# Side-chain replacements at the interface of a nanobody with a TonB C-terminal domain protein

The starting design is a 115-residue nanobody (VHH) that sits against a helix and the C-terminal segment of its target, a TonB C-terminal domain-containing protein from Sphingobium phenoxybenzoativorans. All structures and binding changes described here are predicted, not measured.

Target sequence, possibly one domain of the protein: MRYQLALLATFAIPSFACAQTLPPMPTSLESTERLTLPKAARTTAMSSLKGFAAIERGKCKTPVSVQNKLSTVSVPMFVLVSGTGNVSKIVPLNTDCPGLDTVAATEQLRMMKGNTPVPADGQPHWYWTTLDFSVEFQG

Starting binder sequence: QVQLQESGGGLVQAGGSLRLSCAASGSTSGFDFTTWYRQAPGKQREWVATMFSSGRLLYASSVEGRFTLSRDNAKNTVYLQMNSLKPEDTAVYYCNLEVDGEDYWGQGTQVTVSS

Here is the predicted structure of the unmutated complex.
Amino acid sequence: MRYQLALLATFAIPSFACAQTLPPMPTSLESTERLTLPKAARTTAMSSLKGFAAIERGKCKTPVSVQNKLSTVSVPMFVLVSGTGNVSKIVPLNTDCPGLDTVAATEQLRMMKGNTPVPADGQPHWYWTTLDFSVEFQG
Amino acid sequence: QVQLQESGGGLVQAGGSLRLSCAASGSTSGFDFTTWYRQAPGKQREWVATMFSSGRLLYASSVEGRFTLSRDNAKNTVYLQMNSLKPEDTAVYYCNLEVDGEDYWGQGTQVTVSS
């Protein structure tokens, strides 16, 4: 009976600077940096129509502020930006209105196309922001 | 697979009226809302009016009281009645329909209001 001993050579592979671990999603807005876009941007009228249609379709209880016939809904969210300034994740913090969350995430991504801050340390970074959708209803 | 055909545009004197139509063909089950936009030469596209599937209506302040949206469900057609037209209403008017989260657009119809 013969036993074979194989020596396995292990090679150290150098760490690559572009390999990044993802930070955990924040647990509070107060501990999270506010997102500042390089260029000011705002929601479009079409995105606001889609947001309110989603509230009606879903029969959502999302709070709506009304002032001078202007109805406004706000959707807070966490946004993960890669170390190279690309959007990696958008997490709407709305409650039970998935349709509105989808509209908000889609609109936030549109606003950030070619308009995303680059984190100063070159590492992935969580931000928070809020989108406001507004319409003026008749009657 | 939804197609929109706008019609009813043309030349009208200030103070006159036009009725725009937006006829939909194809599957419109799951209709969410319909919208009119307009774009004047050298200007950004401007929202005009929206009807939700609930019948709830929205109008831009610039057209409120002068323009009226309506829908004929049997004909799958949305109408924009435009009264008391002003030269500032001169634009290409576009119809939009949202069905199951998908946007469909017409080709546009020209409205020209002479002073």
């Amino acid at each position: 009976m013969r036993y074979q001993l194989a020596l396995l050579a292990t090679f150290a592979i150098p760490s690559f600077a572009c390999a990044q671990t993802l930070p955990p999603m924040p647990t509070s807005l107060e501990s999270t940096e506010r997102l500042t876009l390089p260029k000011a941007a705002r929601t479009t009228a079409m995105s606001s129509l889609k947001g309110f249609a989603a509230i009606e379709r879903g029969k959502c209880k999302t709070p709506v502020s009304v002032q001078n016939k202007l109805s406004t809904v706000s959707v807070p969210m966490f946004v993960l930006v890669s170390g190279t300034g690309n959007v990696s994740k958008i997490v709407p913090l709305n409650t039970d209105c998935p349709g509105l969350d989808t509209v908000a995430a889609t609109e936030q991504l549109r606003m950030m196309k070619g308009n995303t801050p680059v984190p100063a340390d070159g590492q992935p970074h969580w931000y928070w922001t809020t989108l406001d959708f507004s319409v003026e209803f008749q009657g | 697979q939804v197609q929109l055909q706008e019609s009813g545009g043309g030349l009208v004197q200030a103070g006159g009226s036009l009725r725009l139509s937006c006829a939909a063909s194809g599957s419109t089950s799951g209709f969410d809302f319909t919208t009119w936009y307009r774009q004047a030469p050298g200007k950004q596209r401007e929202w005009v009016a929206t009807m939700f599937s609930s019948g709830r209506l929205l109008y831009a302040s610039s057209v409120e009281g002068r323009f009226t949206l309506s829908r004929d469900n049997a004909k799958n057609t949305v109408y924009l009645q435009m009264n008391s037209l002003k030269p500032e209403d001169t634009a290409v008017y576009y119809c939009n329909l949202e069905v199951d989260g998908e946007d469909y657009w017409g080709q546009g119809t020209q409205v020209t209001v002479s002073s």

Numbering is sequential along each chain and follows no antibody scheme. Binder Phe33, Tyr37, Thr50 and Trp105 cover the helix around target Met46 and Leu49, while binder Phe52 and Leu58 meet at target Phe137. Salt bridges join binder Asp32, Arg56 and Asp103 to target Arg57, Glu56 and Lys50, respectively. Binder Tyr59 and Glu64 lie against target Gln138.

## The helix face and its charged residues

The main point about Thr50Met is that it is predicted to weaken the interaction relative to the starting design. This CDR2 threonine rests on target Leu49, whereas the methionine candidate has no reliable bound model. The longer side chain may not fit, and Thr50 stays.

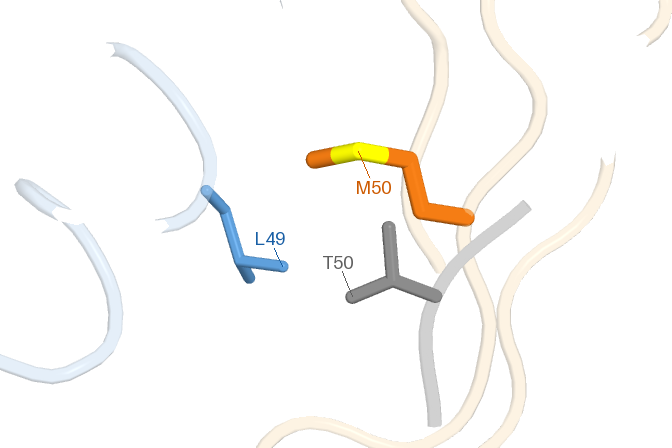
Thr50Met beside target Leu49, with the old side chain in gray, the new one in orange and the target in blue. The close-ups each come from a single predicted structure, whose polar contacts are dashed; the discussion ignores those that don't recur across predictions.

Arg56Phe makes modelled binding weaker. In CDR2, Arg56 pairs with target Glu56 and lies against target Phe137, but the candidate cannot be placed with confidence. Phenylalanine cannot form a salt bridge, which plausibly accounts for the loss. The starting design remains the current lead.

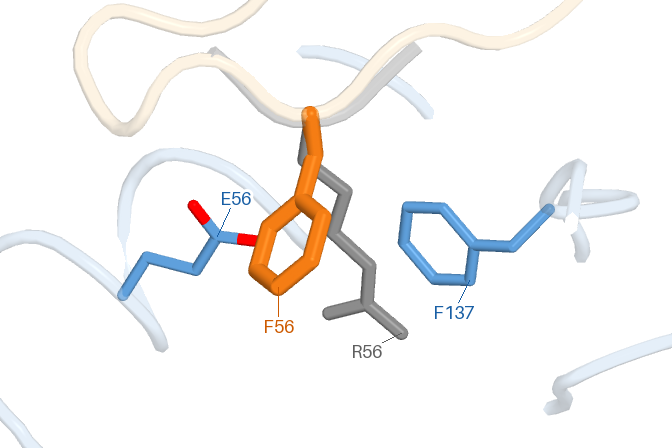
Arg56Phe laid onto the earlier design's pose, with target Glu56 and Phe137.

Computed against the current lead, Glu98Asp is positive for binding. Glu98 in CDR3 only rests against target Lys50, whereas aspartate forms a salt bridge with it, and the backbone of binder Gly101 gains a hydrogen bond to the same lysine. Because the charge is unchanged, the benefit probably comes from how the shorter side chain positions it. Asp98 is carried forward.

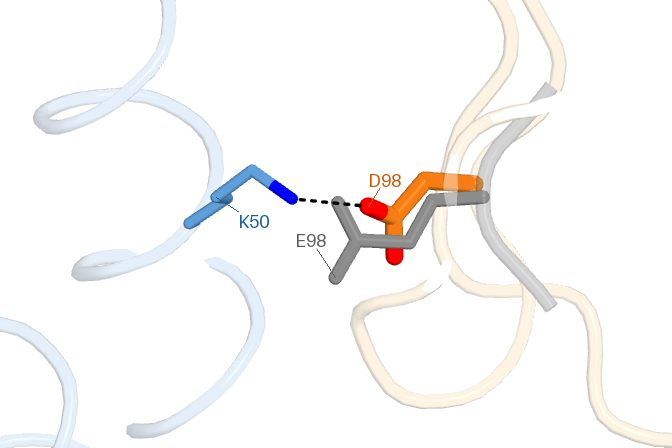
Glu98Asp with target Lys50.

With Phe52Tyr/Arg56Lys, predicted affinity roughly holds. Binder Tyr52 keeps contact with target Leu49, Ala53 and Phe137 and hydrogen bonds to the Leu49 backbone, but no longer meets the target's own Phe52. Lys56 preserves the arginine's salt bridge and packing, while binder Ser54 loses its hydrogen bond to target Glu56. Gains and losses may cancel, and neither replacement is kept.

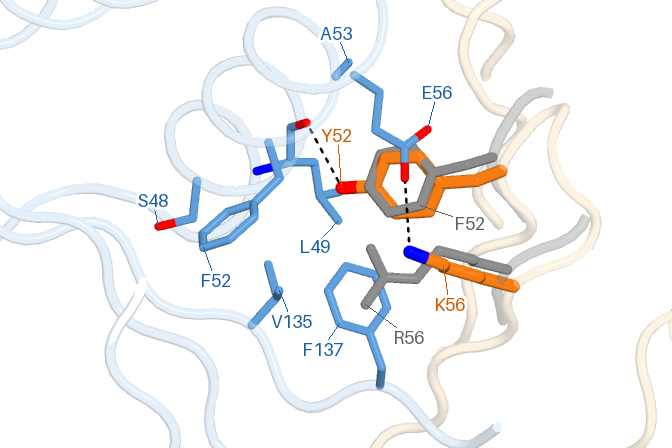
Phe52Tyr/Arg56Lys among target residues including Leu49, Phe52, Ala53, Glu56 and Phe137.

It would seem from the calculation that Phe33Tyr leaves affinity lower. Phe33 in CDR1 spans target Met46, Leu49, Lys50 and Ala53, and the tyrosine candidate yields no dependable arrangement. The added hydroxyl may lack room or a polar partner on this largely hydrophobic surface. Phe33 is retained.

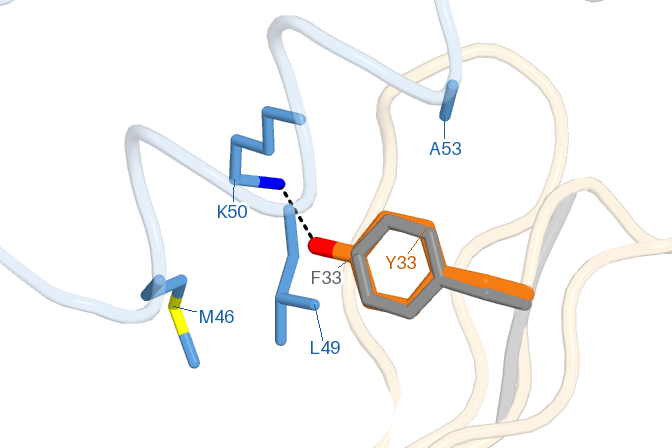
Phe33Tyr with target Met46, Leu49, Lys50 and Ala53.

## The hydrophobic patch between helix and C-terminal segment

In the model, the Asp32Ser/Leu58Val candidate's engagement with the target likely intensifies. Ser32 in CDR1 gives up the salt bridge to target Arg57 and finds no lasting partner. In CDR2, Val58 keeps target Val135 and Phe137 and exchanges Glu136 for Leu49. Binder framework Trp47 also reaches that leucine, although binder Phe33 loses target Met46, Leu49 and Lys50. The smaller valine may let the binder settle differently, but the two contributions cannot be separated. Both replacements enter the current lead.

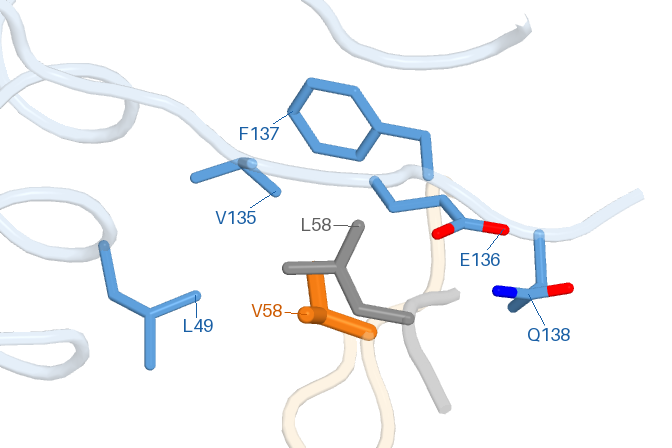
Leu58Val with target Leu49, Val135, Glu136, Phe137 and Gln138.

The main point about Phe52Ile/Val58Phe is that it greatly weakens the predicted interaction. In the current lead, both binder residues contact target Leu49 and Phe137, while the candidate gives no trustworthy complex. A beta-branched residue at 52 or a bulky ring at 58 could disturb this shared patch. Neither is adopted.

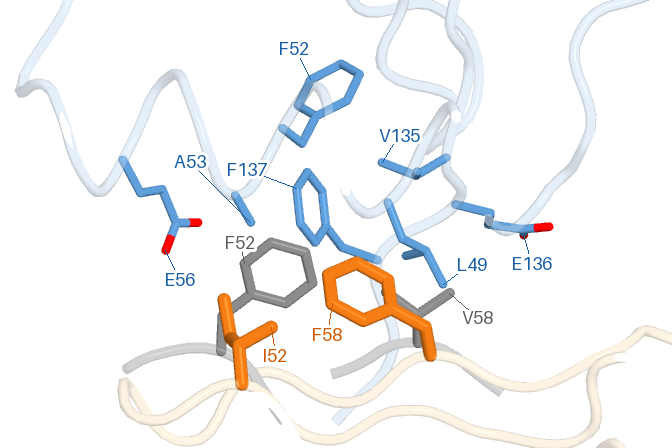
Phe52Ile/Val58Phe among target residues including Leu49, Phe52, Ala53, Val135 and Phe137.

Phe52Arg/Leu57Ile makes computed binding far weaker. Binder Phe52 lies among target Leu49, Phe52, Ala53, Glu56 and Phe137, and binder Leu57 shares a backbone hydrogen bond with target Gln138. The candidate's contacts cannot be assigned reliably. Placing a charge in a mostly nonpolar site is a likely cost, although isoleucine may contribute. The current lead stands.

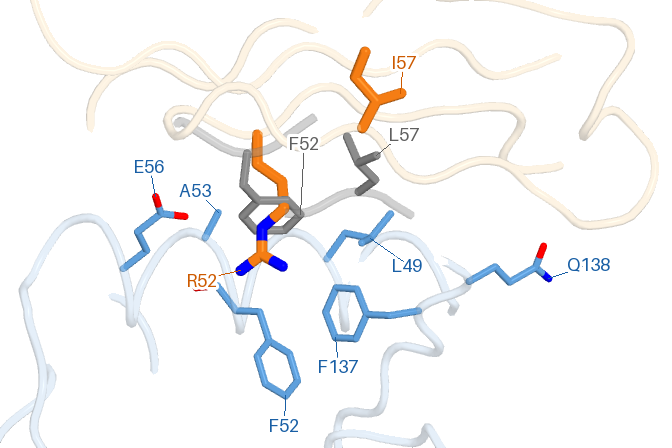
Phe52Arg/Leu57Ile with target Leu49, Phe52, Ala53, Glu56, Phe137 and Gln138.

Computed against the current lead, Thr50Gly is essentially flat for binding. The threonine now only grazes target Leu49, and glycine makes no persistent contact. Binder Phe33 regains that leucine and binder Asp103 gains a salt bridge to target Lys50, perhaps offsetting the missing side chain. Gly50 is not carried forward.

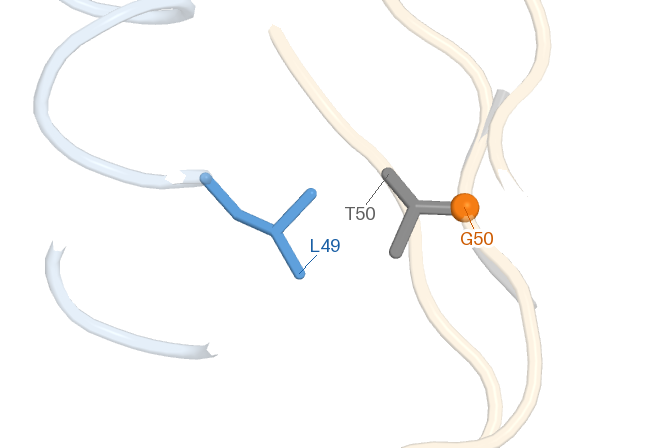
Thr50Gly with target Leu49.

As a result of Phe52Leu/Leu57Lys, predicted affinity increases. Binder Leu52 releases target Leu49 but keeps Phe52, Ala53, Glu56 and Phe137. Binder Lys57 extends the backbone pairing with target Gln138 to include Gly139. Binder Phe33 and Thr50 gain contact with target Lys50 and Leu49, respectively, and the backbone of binder Tyr59 again bonds to target Gln138. CDR2 may therefore align better with the C-terminal segment, though neither replacement can be credited alone. This candidate becomes the current lead.

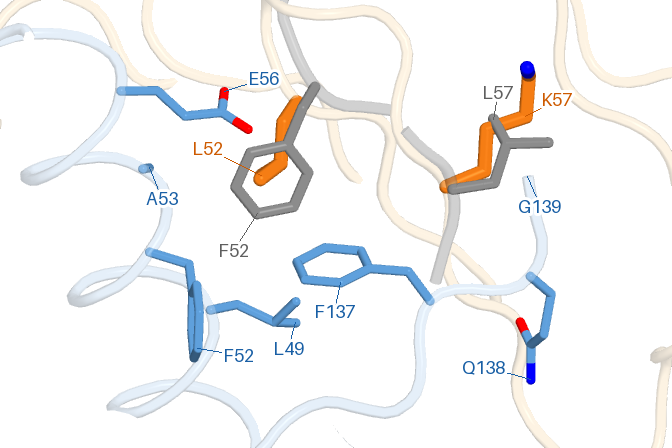
Phe52Leu/Leu57Lys among target residues including Phe52, Ala53, Glu56, Phe137, Gln138 and Gly139.

## CDR2 and the interface rim

It would seem that Ser53Thr/Ser54Val leaves modelled affinity far lower. Binder position 53 only brushes target Glu56 with either side chain, but Val54 substitutes simple packing for the serine's hydrogen bond to that glutamate. Binder Lys57 also loses its backbone bond to target Gly139. Putting a nonpolar group against the carboxylate is the more evident liability, although it is not tested alone. Both replacements are dropped.

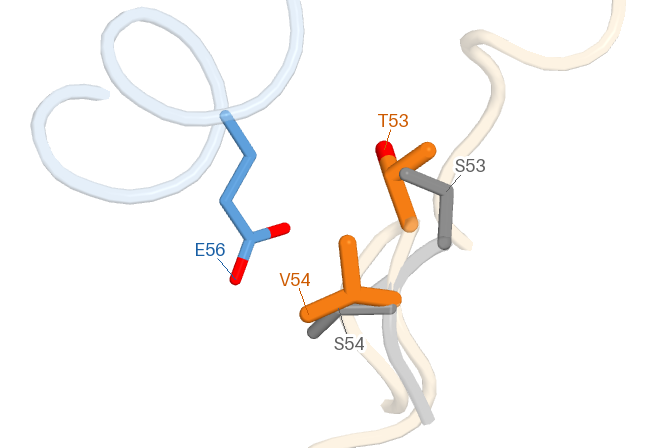
Ser53Thr/Ser54Val with target Glu56.

The Leu52Phe/Val58Leu candidate's engagement is expected to fade sharply. In the current lead, Leu52 contacts target Phe52, Ala53, Glu56 and Phe137, and Val58 contacts target Leu49 and Val135. No convincing complex emerges once both are enlarged. Crowding is possible, but the starting design accommodates this same pair, so the contacts do not fully explain the result. Leu52 and Val58 stay.

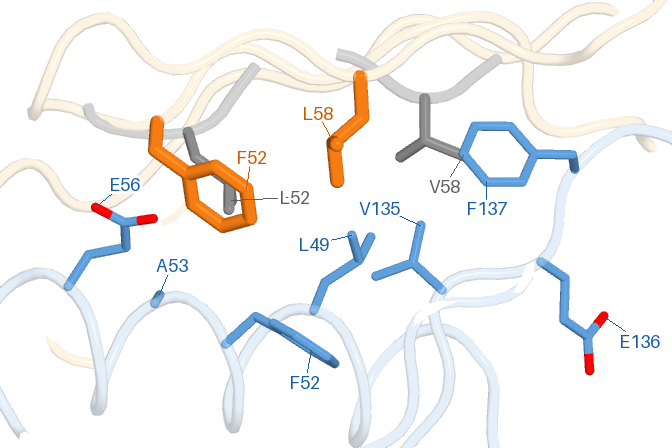
Leu52Phe/Val58Leu among target residues including Leu49, Phe52, Ala53, Val135 and Phe137.

The main point about Gly30Tyr is that it leaves the predicted interaction much as it is. This CDR1 glycine has only marginal contact with target Arg57, and tyrosine finds no stable partner. The position appears too peripheral for the ring to matter, and Gly30 is retained.

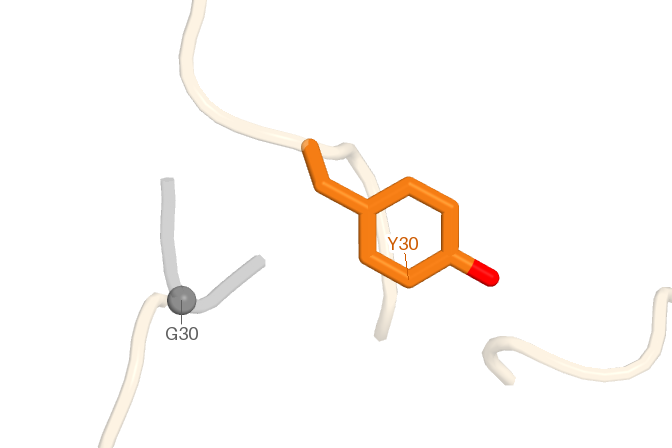
Gly30Tyr, with the old binder laid onto the new pose and no target residue close enough to draw.

Thr50Val/Ser53Gly makes predicted binding stronger. Val50 rests on target Leu49 as threonine does, and Gly53, like serine, scarcely meets target Glu56. Binder Phe33 regains target Leu49 and binder Trp47 adds target Ala45 and Met46, while binder Val58 loses target Val135. Exchanging a hydroxyl for a methyl group plausibly suits the leucine without adding much bulk, though glycine may also relax the loop. Both replacements are carried forward.

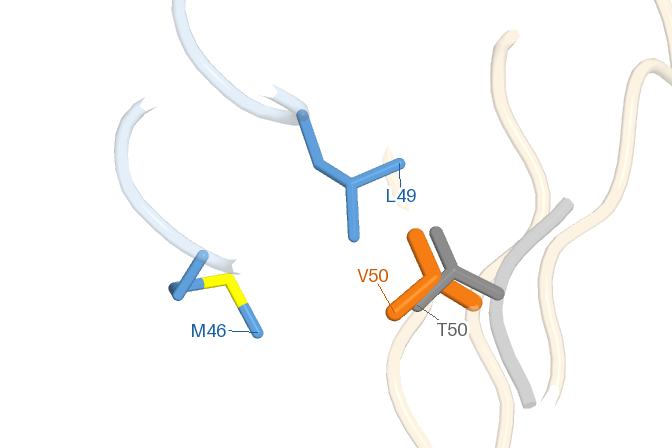
Thr50Val with target Met46 and Leu49.

Computed against the current lead, Tyr59Arg is about neutral for binding. The backbone hydrogen bond to target Gln138 persists, and the side chain now hydrogen bonds to that glutamine instead of lying against it. Binder Glu64 also loses its packing there, so the exchange appears roughly even. Tyr59 stays.

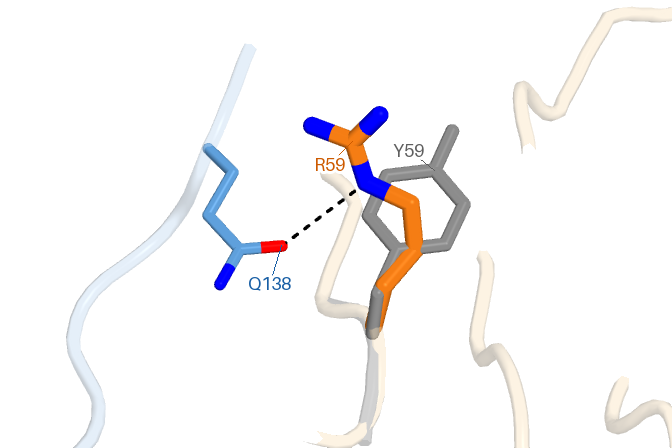
Tyr59Arg with target Gln138.

## The interface as a whole

The best design carries Asp32Ser/Thr50Val/Phe52Leu/Ser53Gly/Leu57Lys/Leu58Val/Glu98Asp. Its predicted binding is far better than that of the starting design, and its interface is modelled with confidence.

Final binder sequence: QVQLQESGGGLVQAGGSLRLSCAASGSTSGFSFTTWYRQAPGKQREWVAVMLGSGRKVYASSVEGRFTLSRDNAKNTVYLQMNSLKPEDTAVYYCNLDVDGEDYWGQGTQVTVSS

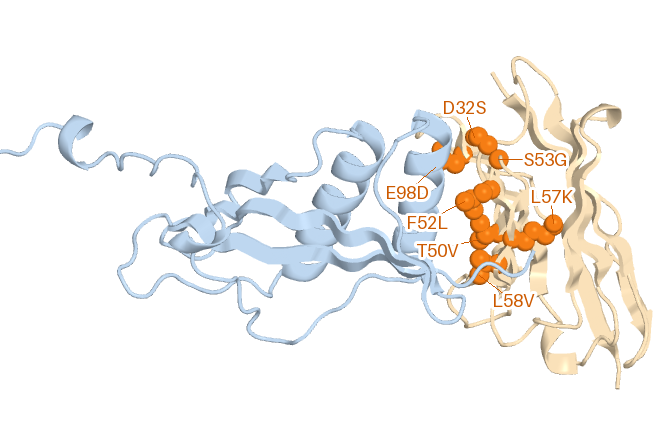
The whole final complex, with the target in pale blue, the binder in pale orange and side chains that differ from the start as orange spheres.

The predictions favor a binder that covers the hydrophobic surface from target Met46 and Leu49 to Phe137 with nonpolar side chains. Binder Phe33 and Trp47 supply aromatic rings along the helix, while Val50, Leu52 and Val58 supply compact aliphatic groups. Each of those three arrives with a second replacement, so their individual merits are inferred.

Around this core, the favored pattern is a hydrogen bond donor at binder position 54 and a positive charge at 56, both facing target Glu56. Binder positions 57 and 59 hold the target's C-terminal end through backbone hydrogen bonds, which persist with different side chains. Aspartate is preferred to glutamate at 98, although its salt bridge to target Lys50 is not among the final contacts, where CDR3 instead pairs Asp100 with target Arg57.

The predictions disfavor methionine at binder position 50, tyrosine at 33 and phenylalanine at 56. Paired replacements also argue against isoleucine or arginine at 52, side chains larger than valine at 58, and loss of the hydroxyl at 54.